Mutations in a nanobody designed against a DUF86 domain protein

The target is a DUF86 domain-containing protein from the Rhizobium/Agrobacterium group: MSFDRGRLLDHIEQMEEAAENAIAFVSNSEKIDVIRDIKTQMAVSMALVILGESVAKVLRLNPHIGDDHPEIPWMKIKAMRNLVAHDYFELEFEVVWKTVREDLPQLLAQLRALRHIHAQGE

The starting nanobody, numbered sequentially along its chain: EVQLVESGGGLVQPGGSLTLSCAASGFTFSIATMAWYRQAPGKKRELVAGITSDGDTRYMDSVKGRFTISRDNAKNSVYLQMNSLRAEDTAVYYCAAIVYDGFFTIYWGQGTLVTVSS

Every gain, loss or tie described here, like every structure, comes from computation and has not been measured.

What does Y100R do in the nanobody's CDR3, where the tyrosine lies against target V95, K98 and D103 and hydrogen-bonds to D103? Predicted affinity is about the same, and the starting design remains the running best. The arginine still touches V95 and K98 and forms salt bridges with target E102 and D103. These may be offset by the loss of hydrogen bonds from binder T33 and R58 to target E92 and E90.

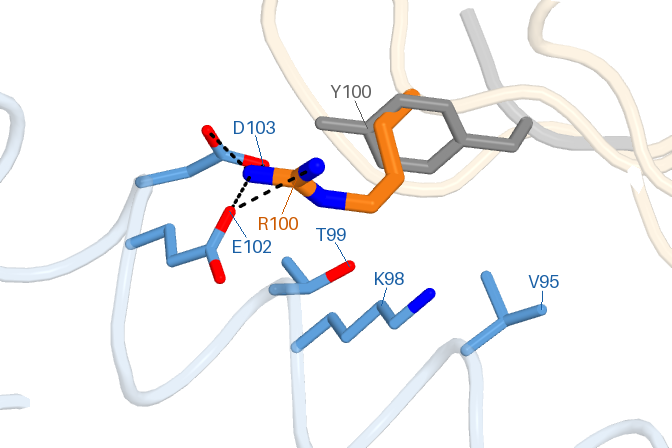
Y100R beside target V95, K98, E102 and D103, with the old side chain gray, the new one orange and target residues blue. These views use one predicted model apiece and draw its polar contacts as dashes; the text follows the consensus of the predictions, so the two can differ.

Binder F104, also in CDR3, rests on target L83, Y88, V95, V96 and T99. How does F104P compare? The calculation finds little difference, and the mutation is not kept. Proline gives up Y88 and V96 but reaches target M80, so its small nonpolar ring may cover enough of the patch in this pose.

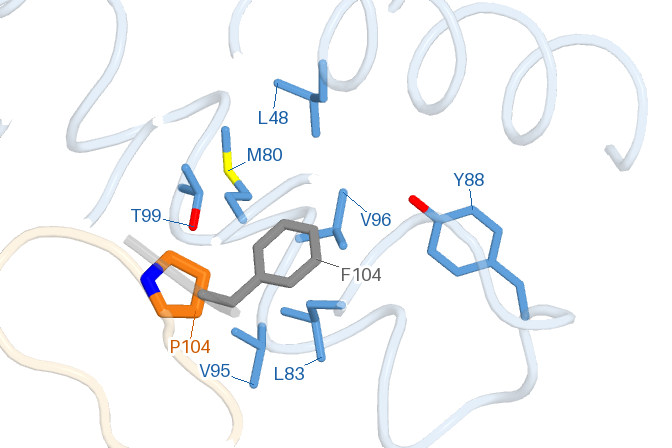
F104P among target M80, L83, Y88, V95, V96 and T99.

What follows from Y100W, which replaces the tyrosine next to target V95, K98 and D103 with a larger aromatic residue? The result is a large predicted loss. The nanobody can no longer be placed reliably on the target. Tyrosine and arginine both offer D103 a polar partner, which the bulky indole may be unable to do from the same position.

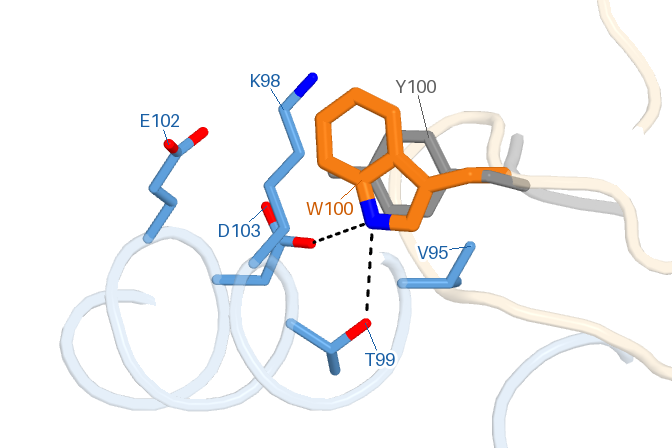
Y100W with target V95, K98, T99, E102 and D103.

In CDR3, D101 meets target K76 through packing, a salt bridge and a backbone hydrogen bond. How does D101Y fare? It is favored by the calculation and becomes the running best. Tyrosine keeps the packing and the backbone bond, which suggests that the negative charge is dispensable. Binder R58 also gains a salt bridge with target E90, so the benefit may arise partly away from the mutation.

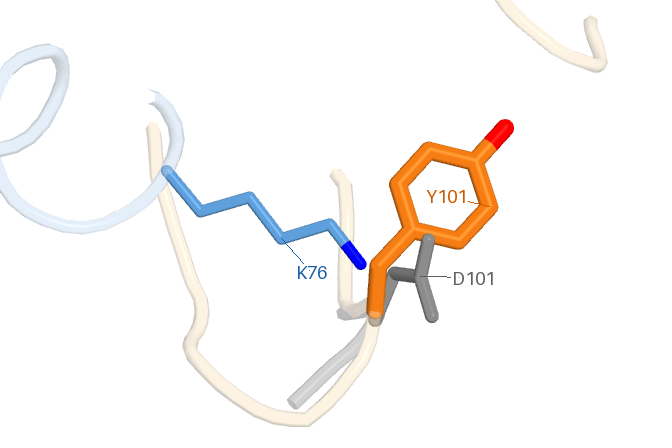
D101Y next to target K76.

Binder G102 only grazes target D103. What happens when G102R puts a long, charged side chain here? Predicted affinity is far lower. No dependable model of the complex emerges. Despite the acidic neighbor, the loop may need the small size or backbone freedom of glycine.

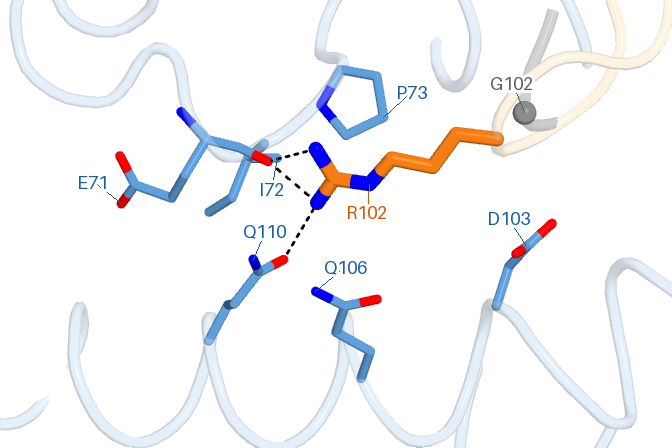
G102R near target E71, P73, D103, Q106 and Q110.

What is the effect of F103M, at a CDR3 ring that sits among target P73, I77, T99, D103, L104 and L107? The variant is a much poorer predicted binder. Its position on the target is uncertain. Methionine is also hydrophobic, but a flexible chain probably fills this largely nonpolar pocket less well than a flat, rigid ring.

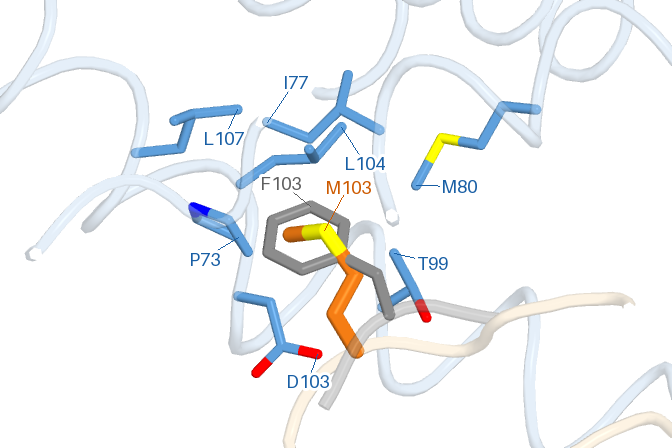
F103M among target P73, I77, T99, D103, L104 and L107.

How does G102N, a short polar replacement for the glycine that brushes target D103, affect the design? It is inferior by the score. Asparagine hydrogen-bonds to the backbone of target E71 and touches P73, but the nanobody shifts and its T33 loses hold of target E92. Making room for a side chain seems to cost more than the new contacts return.

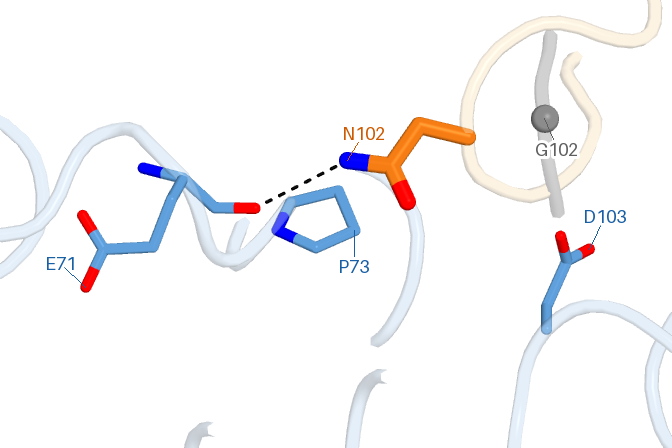
G102N with target E71, P73 and D103.

In the running best, Y100 touches target V95 and K98 and hydrogen-bonds to D103, while F104 contacts target L48, M80, L83, Y88, V95, V96 and T99. What do Y100V and F104K do together? The pair is strongly disfavored by the calculation, which yields no trustworthy pose. Valine cannot make the side-chain hydrogen bond, and lysine brings charge to a nonpolar patch; either or both could be responsible.

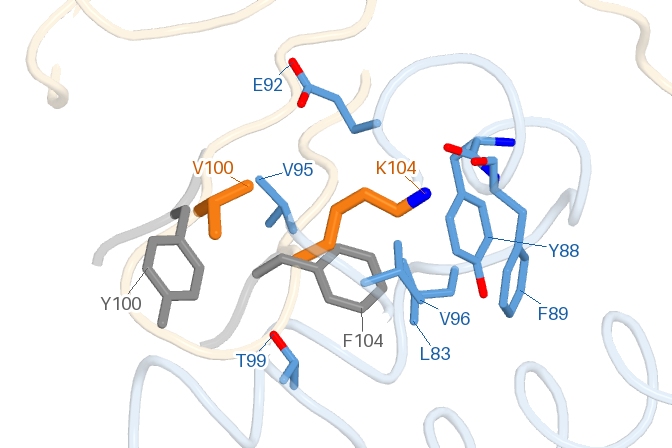
Y100V and F104K laid onto the earlier design's pose, with target L83, Y88, V95, V96 and T99.

Further along CDR3, I106 leans on target L83 and Y88. What comes of I106R? Predicted affinity is higher, and the mutation joins D101Y in the running best. Arginine stays against L83 and forms salt bridges with target D87 and E90. The pose shifts, bringing binder I31 onto target E94 and binder Y37 into a hydrogen bond with E90, while binder R58 loses its bond to the E90 backbone. A long side chain with a positive tip probably suits this border between a nonpolar helix face and an acidic loop.

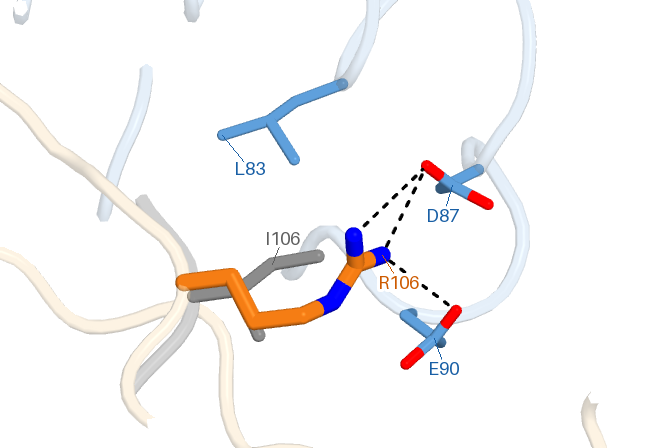
I106R with target L83, D87 and E90, the old binder laid onto the new pose.

Binder F104 now nestles among target L48, M80, L83, V84, L91, V95, V96 and T99. How does F104P fare in this setting? It brings a large predicted loss. Proline retains only L83, V95 and T99, and binder I31 parts from target E94. The shifted pose seems to depend more on the phenyl ring, showing that a neutral result need not carry over to a changed design.

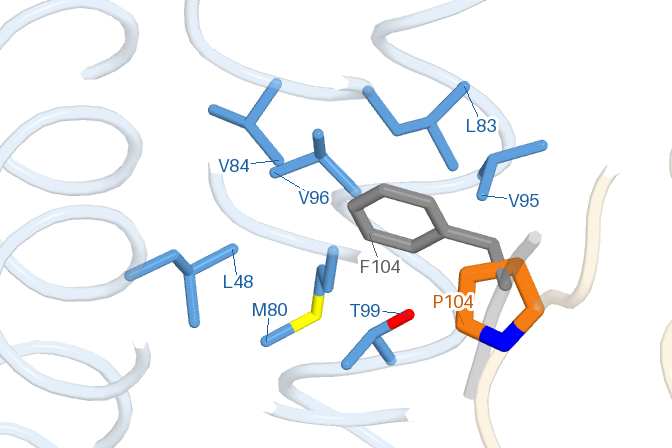
F104P among target L48, M80, L83, V84, V95, V96 and T99.

What does G102R do now that the glycine's backbone hydrogen-bonds to target K76? The variant is far inferior by the score. Arginine touches target P73 and hydrogen-bonds to Q110 and the backbone of E71, but the K76 bond disappears, as does the packing of binder T33 and Y37 on target E90. The added side chain probably disturbs how the rest of the nanobody sits.

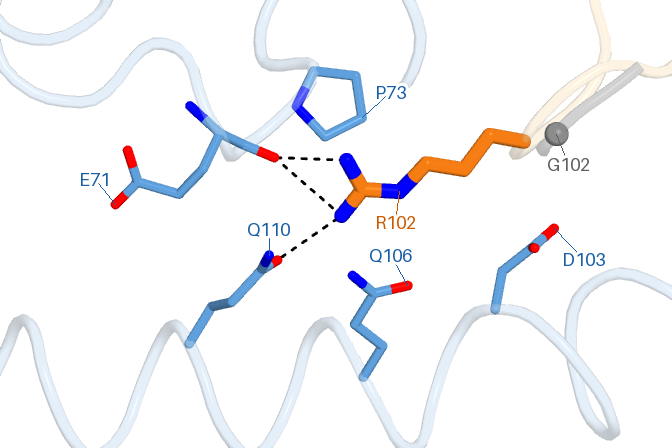
G102R beside target E71, P73, D103, Q106 and Q110.

Binder Y100 at this stage lies along target V95, K98, T99 and D103, still hydrogen-bonded to D103. How does Y100R compare with the running best? Predicted affinity is much lower. The complex cannot be modelled with confidence, so no contacts explain the difference from the first trial. The current pose may rely more on the tyrosine's shape.

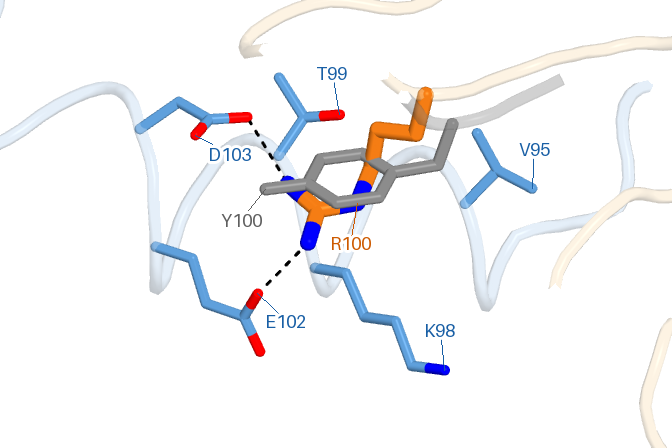
Y100R with target V95, K98, T99, E102 and D103.

In CDR2, R58 rests against target F89. What happens when R58F offers that ring an aromatic partner? The calculation strongly disfavors it and finds no convincing placement for the nanobody. Arginine can itself lie flat against an aromatic ring, and its reach or its charge near the target's acidic loop may be what phenylalanine lacks.

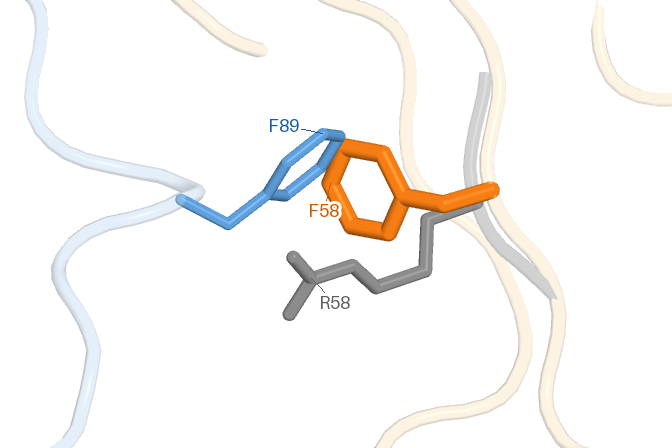
R58F laid onto the earlier design's pose, next to target F89.

What about F104I, which puts a branched aliphatic residue in the patch lined by target M80, L83, L91, V95 and their neighbors? This is a far poorer predicted binder, with no reliable pose. Hydrophobicity alone appears insufficient here, since isoleucine is shorter than phenylalanine and lacks its broad face.

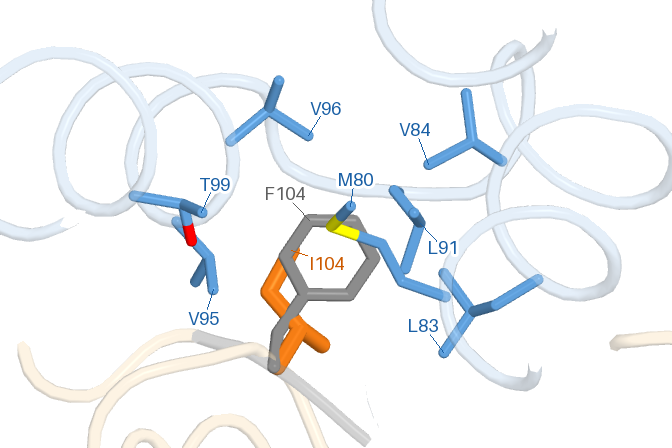
F104I among target M80, L83, V84, L91, V95, V96 and T99.

Y100T and F104P shrink both the tyrosine bonded to target D103 and the phenylalanine lying between target L83 and V95. How does the combination do? The predicted loss is large, and the binding geometry is left unresolved. F104P alone is already very costly in this design, so the trial says little about threonine itself.

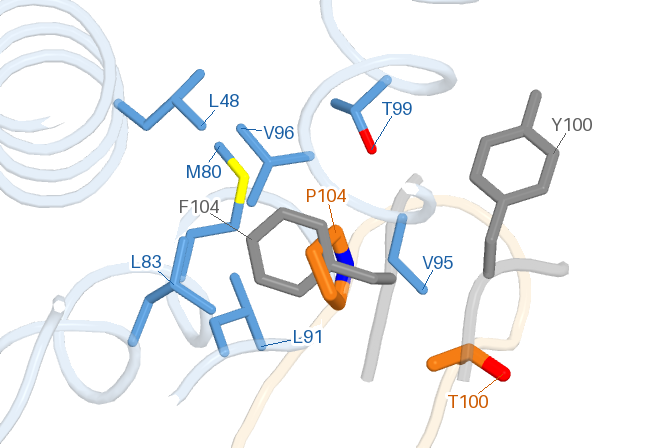
Y100T and F104P with target L48, M80, L83, L91, V95, V96 and T99.

A32 in CDR1 scarcely reaches target E92, and D56 in CDR2 is just as marginal to target F89. What results from A32N with D56R? The pair is superior by the score, and both enter the running best. Each new side chain stays at the fringe, N32 near target E92 and V95, and R56 near F89. Binder T33 gains contact with F89 and binder A35 with target E90, while some CDR3 packing is lost. The contacts do not clearly explain the gain. A more positive charge near the acidic loop may help, but neither mutation is tested alone.

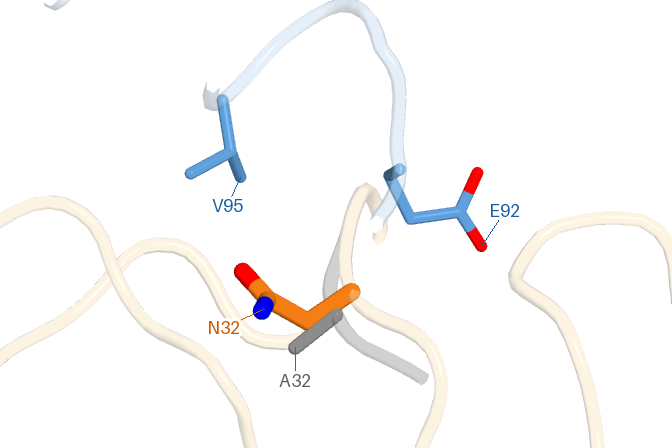
A32N near target E92 and V95.

With those mutations in place, binder F104 still spans the patch that includes target L48, L83, V84 and V96. What does F104P do here? Predicted affinity is lower, so phenylalanine stays. Proline reaches only target M80, L91, V95 and T99, and the backbone hydrogen bonds from binder G102 and F103 to target K76 and D103 are lost. It probably both underfills the site and alters the neighboring loop.

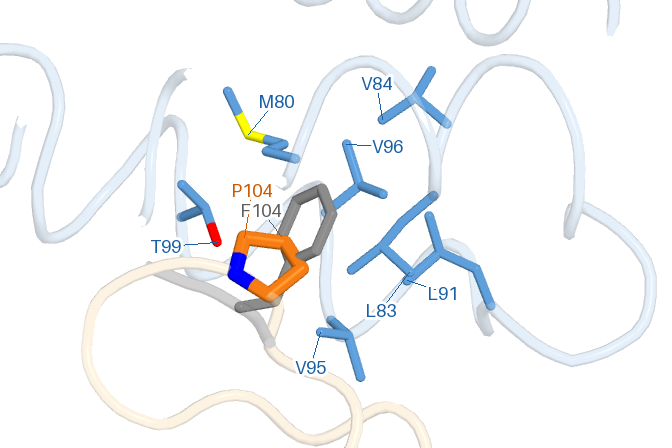
F104P with target M80, L83, V84, L91, V95, V96 and T99.

How do G102R and F104P behave together, replacing the glycine bonded to target K76 and the ring in that same nonpolar patch? The outcome is a predicted loss, and neither is kept. Arginine trades the K76 bond for one to the backbone of target E71, and proline touches only target M80, V95 and T99. The new bond apparently does not make up for what is given up.

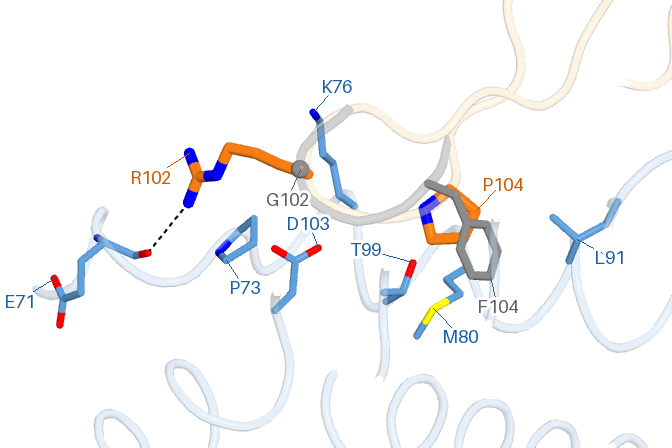
G102R and F104P with target E71, P73, K76, M80, L91, T99 and D103.

The best design overall carries A32N, D56R, D101Y and I106R, and is a far better predicted binder than the start, with a confidently modelled interface: EVQLVESGGGLVQPGGSLTLSCAASGFTFSINTMAWYRQAPGKKRELVAGITSDGRTRYMDSVKGRFTISRDNAKNSVYLQMNSLRAEDTAVYYCAAIVYYGFFTRYWGQGTLVTVSS

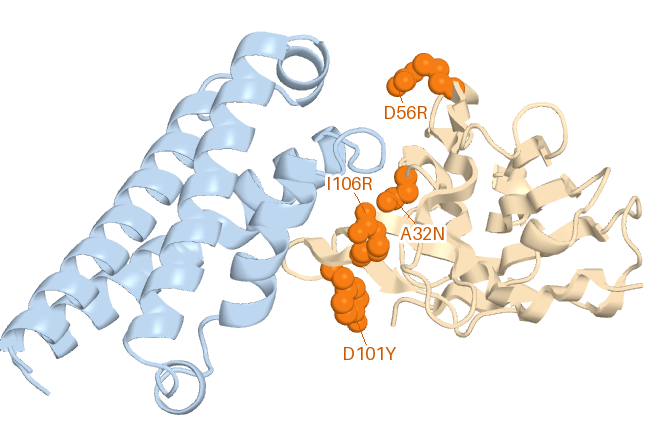
The final complex, with the target pale blue, the binder pale orange and side chains that differ from the start as orange spheres.

Against this target, the predictions favor a CDR3 that sets aromatic rings into the helical surface: F103 among target P73, I77, M80, L104 and L107, and F104 in the patch around target L83, L91, V95 and V96. They favor tyrosine at binder position 100 for its packing and hydrogen bond to target D103, tyrosine over aspartate at 101, and glycine at 102, with the backbones of 101 and 102 holding target K76.

At the target's acidic loop, the predictions favor positive and hydrogen-bonding partners. Binder R106 pairs with target D87 and E90, binder Y37 bonds to E90, and binder T33 and S53 bond to target E92. Binder R58 lies on target F89, and N32 and R56 are favored as a pair at the rim.

The calculations argue against arginine or asparagine at binder position 102, methionine at 103, tryptophan at 100 and phenylalanine at 58. Once R106 is present, they also disfavor arginine at 100 and smaller residues at 104, even though Y100R and F104P are each tolerated in the starting design.